The target is a tick transposon protein, possibly a single domain of it: MLEATCADLAQKVKDHESRLLHLEQYSRNANVELKGIPYNATENLIDTVIKIGEKVGVPLEDADFESVHRVPTSNLTKKNIVVQFARRQKRDCFLENARTVRLKCSDIGFDSEEPFFVNEHLCRVP

The starting binder is a nanobody, numbered sequentially along its chain: EVQLVESGGGLVQPGGSLRLSCAASGFTDTSGTMAWFRQAPGKEREGVSGILLYSGKTYYADSVKGRFTISSDNAKNTVYLQMNSLRPEDTAVYYCARPHGWRRGRLLVEEYDYWGKGTLVTVSS

This is the structural model for those sequences.
């Protein structure tokens, strides 16, 4: 009885973890992740993303976003930026177009030819 | 440290006007939304008007459209609410609010994290 109860609970935990992973990914499908953009204390992230939009041929305005923020990473000078779009269709267009352009930091006003990347915002898979 | 301080409330006759101010401190030039909410006695706090600080795009609750105007002076870190053609049902404590970080924010209370103490507006003859 106790062993059977533990096995049932273990299966429920596994099922719940799977459901959480799917919900997490679904909630991130309106997001992109920007990797490699240098941090500075006076940065304007909305202006930065709008400039990226111009470079990749997707006109953007601040109303196109729900939120924009830096997230913790091991590289404190280039913390990733998560961009949550108000509509998934605009996010998909932005992401698709970004894949066709070799983006570099000089495209958005930095004095650097180092690349940066526009990625899907994916859940970490265990 | 983020701080929001409202001012400009008071007693006014129906049909009159008031201009509310919300002074913000501790914010950077990186900006999302600032909004006005109000709470009448015995009622839930409700959204009145909001402004996207980067573009200046504005939005209003239906009950105040055409009568209230939100604006900003980003150099002074201040947002204004010009209230015209005031009615007794506009009587409330008015609060300014801002989300944590850069967020667009709609006129929904749960989307806002920083709140001022409020300023009382009374519309009575």
């Amino acid at each position: 009885m106790l062993e059977a109860t533990c096995a049932d609970l273990a299966q429920k935990v596994k099922d719940h973890e799977s459901r959480l992973l799917h919900l997490e990914q679904y909630s991130r499908n309106a997001n992109v992740e920007l990797k490699g953009i240098p941090y500075n204390a006076t940065e304007n992230l909305i202006d930065t993303v709008i400039k990226i939009g111009e470079k990749v041929g997707v006109p953007l305005e601040d109303a196109d976003f729900e939120s924009v923020h830096r997230v913790p990473t091991s590289n404190l000078t280039k913390k990733n930026i998560v961009v949550q779009f108000a509509r998934r269709q605009k996010r998909d267009c932005f992401l698709e177009n970004a894949r066709t352009v070799r983006l570099k930091c000089s495209d958005i006003g930095f004095d650097s030819e180092e690349p940066f990347f526009v990625n899907e915002h994916l859940c970490r898979v265990p | 440290e983020v701080q929001l301080v409202e001012s400009g409330g008071g007693l006014v006759q129906p049909g009159g006007s008031l201009r509310l101010s919300c002074a913000a401190s501790g914010f950077t030039d990186t900006s999302g939304t600032m909004a006005w909410f109000r709470q009448a006695p015995g009622k839930e706090r409700e959204g009145v008007s909001g402004i996207l600080l980067y573009s200046g795009k504005t939005y209003y609750a239906d009950s105040v459209k055409g009568r209230f105007t939100i604006s900003s002076d980003n150099a002074k870190n201040t947002v204004y609410l010009q209230m015209n053609s005031l009615r007794p049902e506009d009587t409330a404590v008015y609060y300014c609010a801002r989300p944590h970080g850069w967020r667009r924010g709609r006129l929904l209370v749960e989307e806002y994290d920083y709140w001022g103490k409020g300023t009382l507006v009374t519309v009575s003859s």

All structures and outcomes here are computed predictions, and none is an experimental measurement.

What do the binder mutations Arg103Met, Arg104Gly and Arg106Asn in CDR3 do? Predicted affinity decreases sharply. In the parent sequence, the best design so far, Arg104 and Arg106 form salt bridges with target Glu66, which Arg103 only grazes. The variant has no reliable pose, plausibly because it loses the positive charge facing that acid.

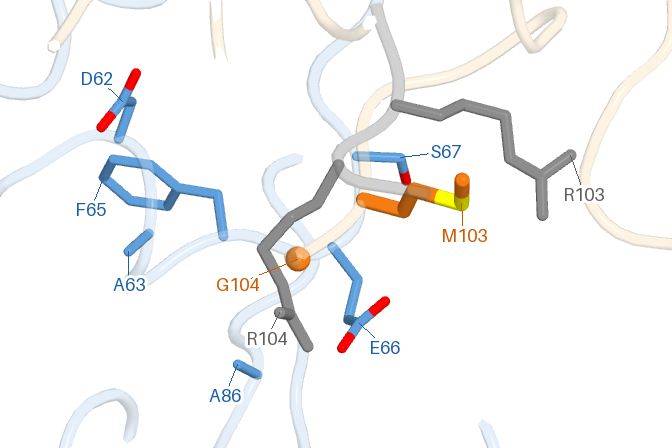
Arg104Gly and Arg103Met overlaid on the parent's pose near target Phe65, Glu66 and Ser67, with old side chains gray, new ones orange and target residues blue. These views use one predicted model apiece and draw its polar contacts as dashes; the text counts only contacts that most of the models share.

How do Asp29Thr in CDR1 and Lys57Met in CDR2 fare? The variant scores far below the parent sequence and cannot be placed with confidence. Binder Asp29 has no stable contact and Lys57 only brushes target Ala63, so the contacts do not explain this.

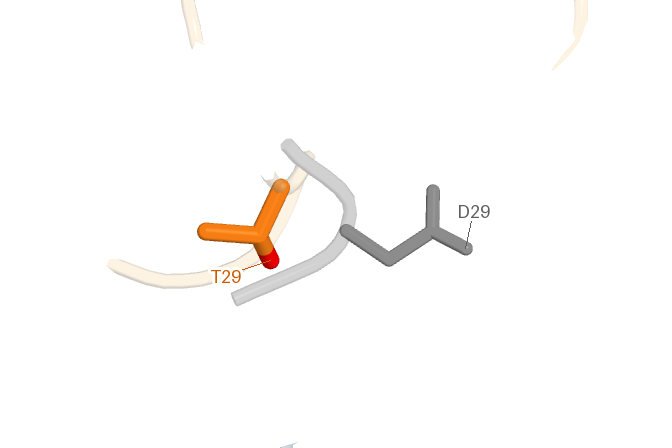
Asp29Thr overlaid on the parent's pose, with no target residue close enough to draw.

What about Thr30Gln with Ser55Arg? The pair is predicted to be harmful. Binder Gln30 gains a backbone hydrogen bond to target Glu43, and Arg55 replaces serine's hydrogen bonds to target Asp62 with a salt bridge. However, the pose shifts: binder Leu52 leaves target Asp62 and Ala63, and binder Tyr54 leaves target Ile50. That lost packing may outweigh the gains.

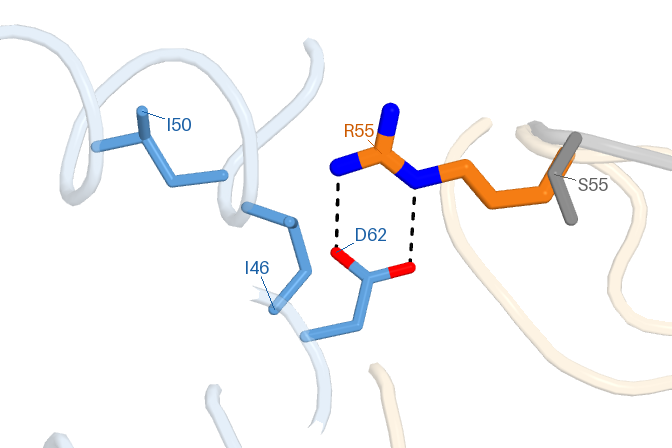
Ser55Arg near target Ile46, Ile50 and Asp62, with the old binder overlaid on the new pose.

What follows from Trp102Arg and Arg104Ile? The variant is predicted to bind much worse, with no dependable pose. Binder Trp102 lies against target Ile46, Asp62 and the stretch from Phe65 to Val68. Arginine is probably a poor substitute for that broad ring, and Ile104 cannot pair with the charge of target Glu66.

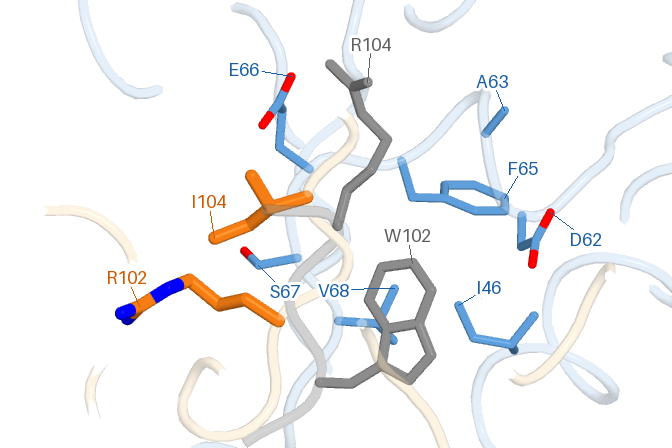
Trp102Arg and Arg104Ile overlaid on the parent's pose near target Ile46, Glu66 and Val68.

How does a step combining Thr30Gln, Thr33Asn and Tyr54His turn out? Predicted affinity increases, and this becomes the parent sequence. Where binder Thr30 only skims the target loop, Gln30 packs on its Thr42 and Glu43 and bonds to the Glu43 backbone. Binder Thr28 now reaches this loop too.

The smaller His54 gives up some of tyrosine's packing, including on target Ile50, but stays against Ile46 and hydrogen-bonds to Asp62 as well as Asp47. Binder position 33 has no stable contact either way. Closer loop contact and better polar pairing may both help, though no mutation is tested alone.

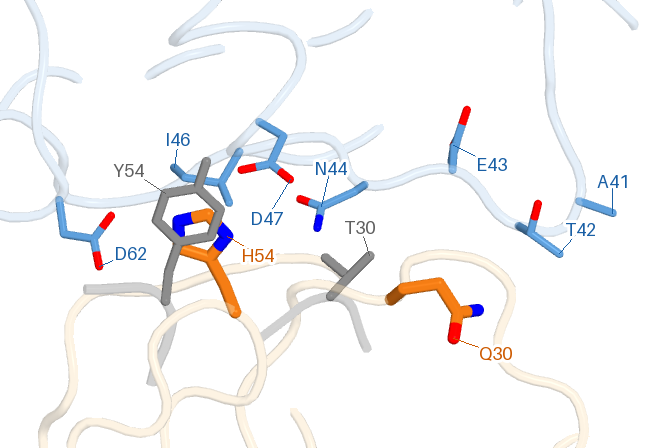
Tyr54His and Thr30Gln near target Thr42, Glu43, Ile46, Asp47 and Asp62.

What is the effect of Asp29Trp, Ser31Asn and Ser55Ala? The variant scores below the parent sequence. Binder Asp29 now bonds to the backbone of target Leu45, a contact Trp29 loses. Asn31 gains bonds to the target's Glu43 and Leu45 backbone, while position 55 remains marginal. Binder Thr28 and Gln30 lose their backbone bonds to Glu43, suggesting that CDR1 fits less well.

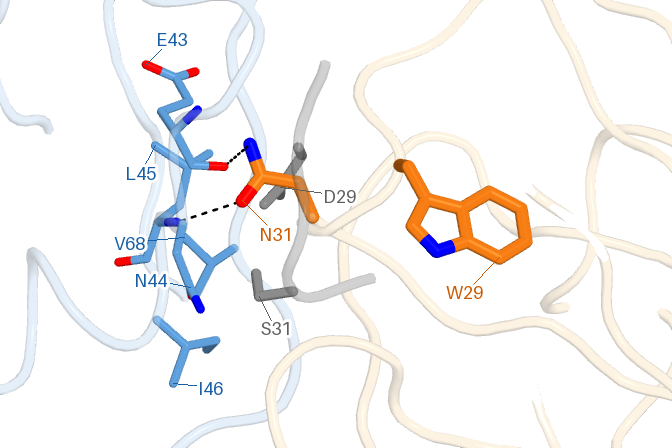
Ser31Asn and Asp29Trp near target Glu43, Asn44, Leu45 and Ile46.

Where do Thr28Glu, His54Lys and Arg103Thr lead? Predicted affinity decreases steeply, and no credible pose emerges. Binder Thr28 packs on target Tyr39 and Ala41, His54 bonds to target Asp47 and Asp62, and Arg103 rests on target Ser67. With all these sites altered, the cause is unclear.

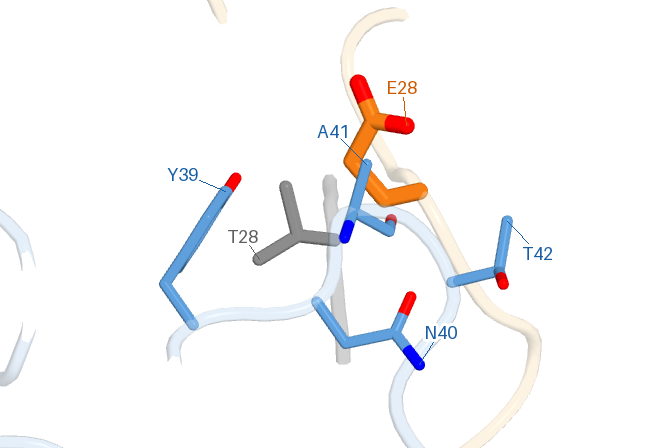
Thr28Glu overlaid on the parent's pose near target Tyr39 and Ala41.

How do Thr28Ile and Arg104Ser compare with the parent sequence? They score far below it, with an uncertain pose. Isoleucine removes the hydroxyl of binder Thr28 beside target Tyr39. Serine is uncharged and probably too short to reproduce Arg104's bonds to target Glu66 and the backbone of Ala63 and Phe65.

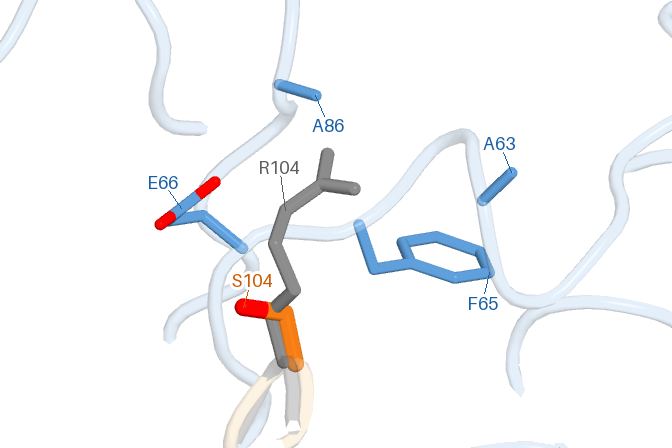
Arg104Ser near target Ala63, Phe65 and Glu66.

What happens with Thr28Pro, Gly101Tyr and Arg106Leu? They are predicted to be very harmful, leaving the pose unresolved. Proline may disturb binder Thr28's backbone bond to target Glu43, and tyrosine may crowd target Val68 and His69, which Gly101 just reaches. Leucine cannot keep Arg106's salt bridge to target Glu66.

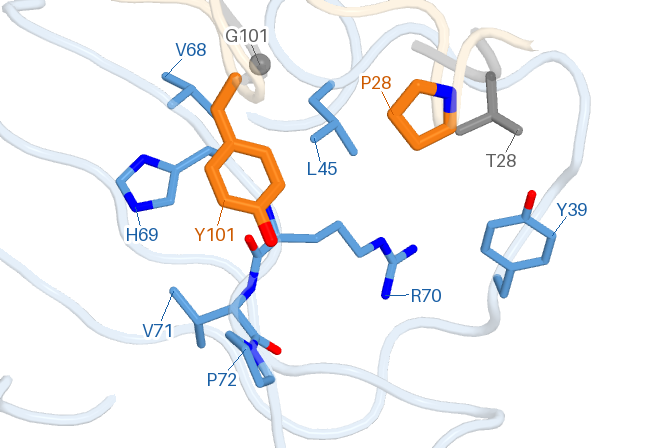
Thr28Pro and Gly101Tyr overlaid on the parent's pose near target Tyr39, Val68 and His69.

What do Gln30Asn, Ser31Tyr and Trp102Phe bring? The variant is predicted to bind far worse and has no trustworthy pose. Asparagine shortens binder Gln30's reach toward target Thr42, while tyrosine adds bulk where Ser31 meets target Asn44 and Ile46. Phenylalanine, though aromatic, may cover too little of the surface under binder Trp102.

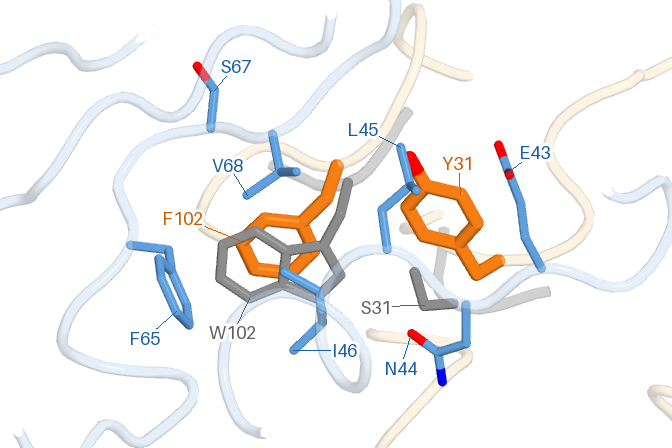
Trp102Phe and Ser31Tyr near target Asn44, Ile46, Phe65 and Val68.

How does Trp102Val fare alongside Arg104Tyr? Predicted affinity decreases greatly, and the binder finds no clear placement. Valine probably cannot span target Ile46 to Ser67 as tryptophan does, and tyrosine lacks arginine's charge for target Glu66.

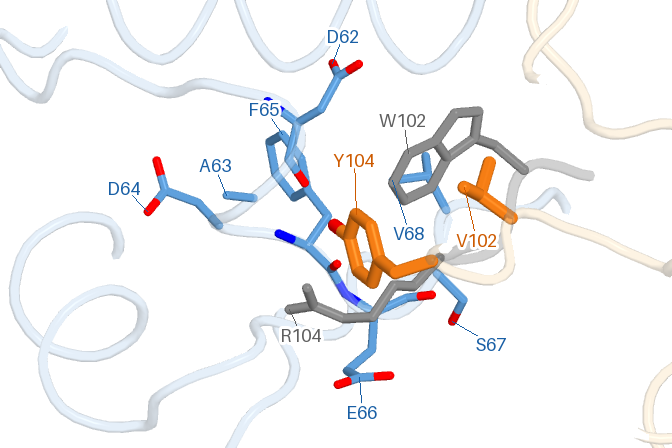
Trp102Val and Arg104Tyr overlaid on the parent's pose near target Phe65, Glu66 and Ser67.

What about Ser31Ala, Gly101Arg and Trp102Phe? This step scores well below the parent sequence, without a convincing pose. Binder position 31 loses its hydroxyl near target Asn44, position 101 gains bulk near target His69, and the ring at 102 shrinks. Any of these could be responsible.

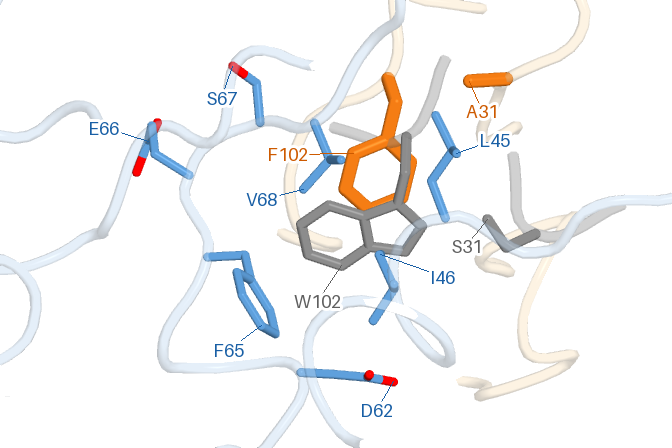
Trp102Phe and Ser31Ala near target Leu45, Ile46, Phe65 and Val68.

What comes of Ser31Leu with Arg104Tyr? The pair is predicted to be strongly harmful, and the pose is undetermined. Leucine may be too large for binder Ser31's place against target Asn44 and Ile46, while Tyr104 gives up the salt bridge to target Glu66.

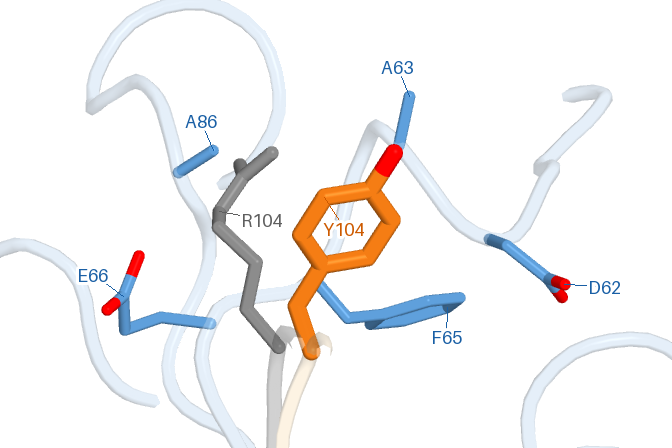
Arg104Tyr near target Ala63, Phe65 and Glu66.

How do Leu52Tyr and Ser55Arg perform in CDR2? The variant is predicted to bind better and becomes the parent sequence. Binder Ser55 hardly reaches target Asp62, whereas Arg55 forms salt bridges with both Asp47 and Asp62. Position 52 has no stable contact before or after, so charge pairing is the likelier explanation, even though binder Glu111 now sits near the like-charged target Glu66.

Ser55Arg was also part of an earlier variant that scored below its parent. There it sat beside Tyr54 and paired only with target Asp62, so its value may depend on its neighbors.

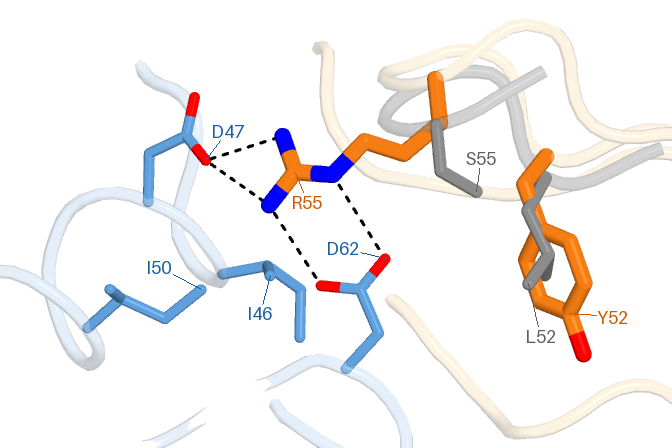
Ser55Arg and Leu52Tyr near target Ile46, Asp47 and Asp62.

What is the result of Arg55Tyr with Arg103Lys? Predicted affinity decreases markedly. Binder Lys103 packs on target Ser67 as arginine does, but Tyr55 merely rests on target Asp62, without salt bridges. Binder His54 also trades target Ile46 and Asp62 for bonds to Asn44 and Asp47. The lost charge at position 55 is the likely main cost.

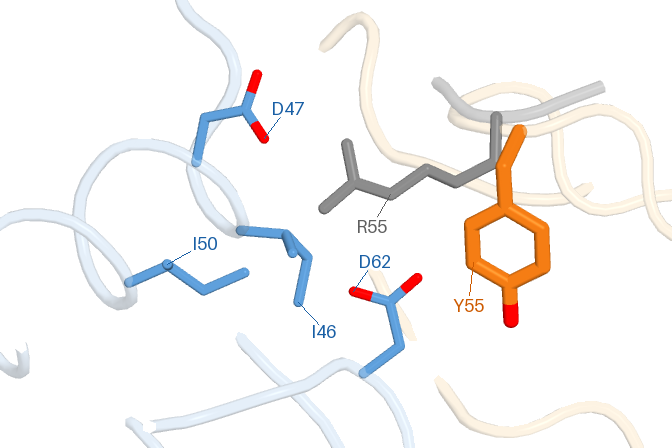
Arg55Tyr near target Asp47, Ile50 and Asp62.

What do His100Phe and Gly101Arg do? They score far below the parent sequence and yield no reliable pose. Binder His100 packs on target His69 and hydrogen-bonds to the Arg70 backbone, a bond phenylalanine's ring cannot make. Arg101 may also be too bulky beside target Val68.

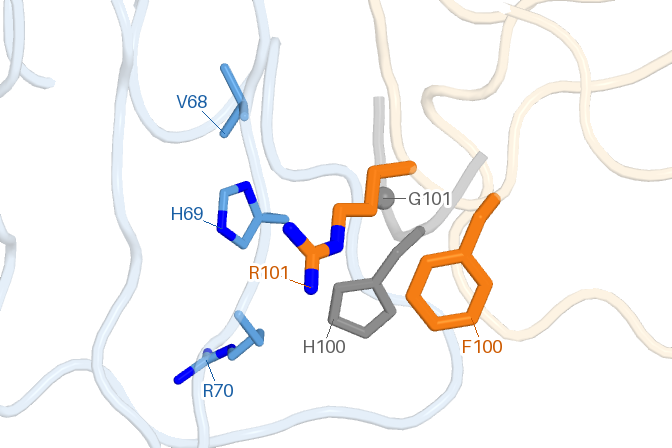
Gly101Arg and His100Phe overlaid on the parent's pose near target Val68, His69 and Arg70.

How do Gln30Leu and Arg104Tyr turn out? The variant is predicted to bind much worse. Binder Leu30 keeps the backbone bond to target Glu43 but no longer packs on it. Tyr104 keeps its packing and backbone bond with target Glu66, but loses the salt bridge and the bonds to Ala63 and Phe65. Backbone pairing alone appears insufficient.

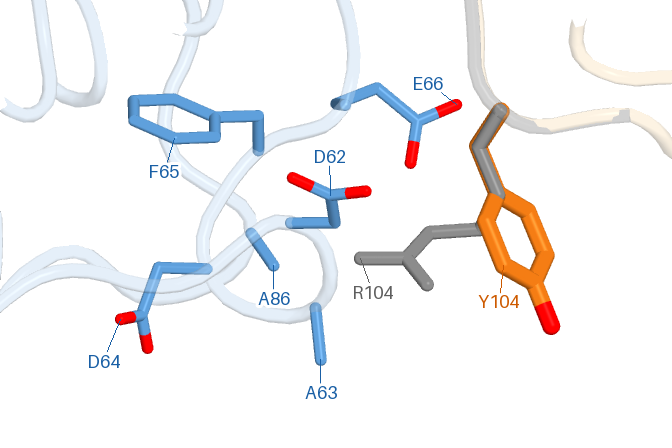
Arg104Tyr near target Asp62, Ala63, Phe65 and Glu66.

The best design overall carries Thr30Gln, Thr33Asn, Leu52Tyr, Tyr54His and Ser55Arg. It is predicted to bind far better than the start, with moderate confidence in the modelled interface.

Its sequence is: EVQLVESGGGLVQPGGSLRLSCAASGFTDQSGNMAWFRQAPGKEREGVSGIYLHRGKTYYADSVKGRFTISSDNAKNTVYLQMNSLRPEDTAVYYCARPHGWRRGRLLVEEYDYWGKGTLVTVSS

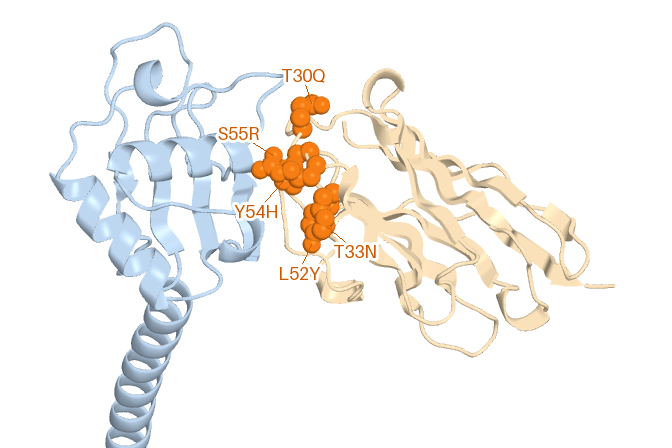
The whole final complex, with the target pale blue, the binder pale orange and side chains that differ from the start shown as orange spheres.

For this target, the predictions favor positive charge facing its acids: binder Arg104 and Arg106 at target Glu66, and binder Arg55 between target Asp47 and Asp62, with His54 alongside. They favor the broad ring of binder Trp102 against target Ile46 and Phe65 to Ser67, with its backbone bonded to Val68. Next to it, they favor a hydrogen-bonding His100 and a small Gly101. Along the target stretch from Tyr39 to Ile46, they favor the binder's polar Thr28, Asp29, Gln30 and Ser31.

The predictions disfavor removing those arginines, replacing Trp102 and adding bulk at binder positions 29, 31 or 101. Every step changes several residues, so each single-position preference remains an inference.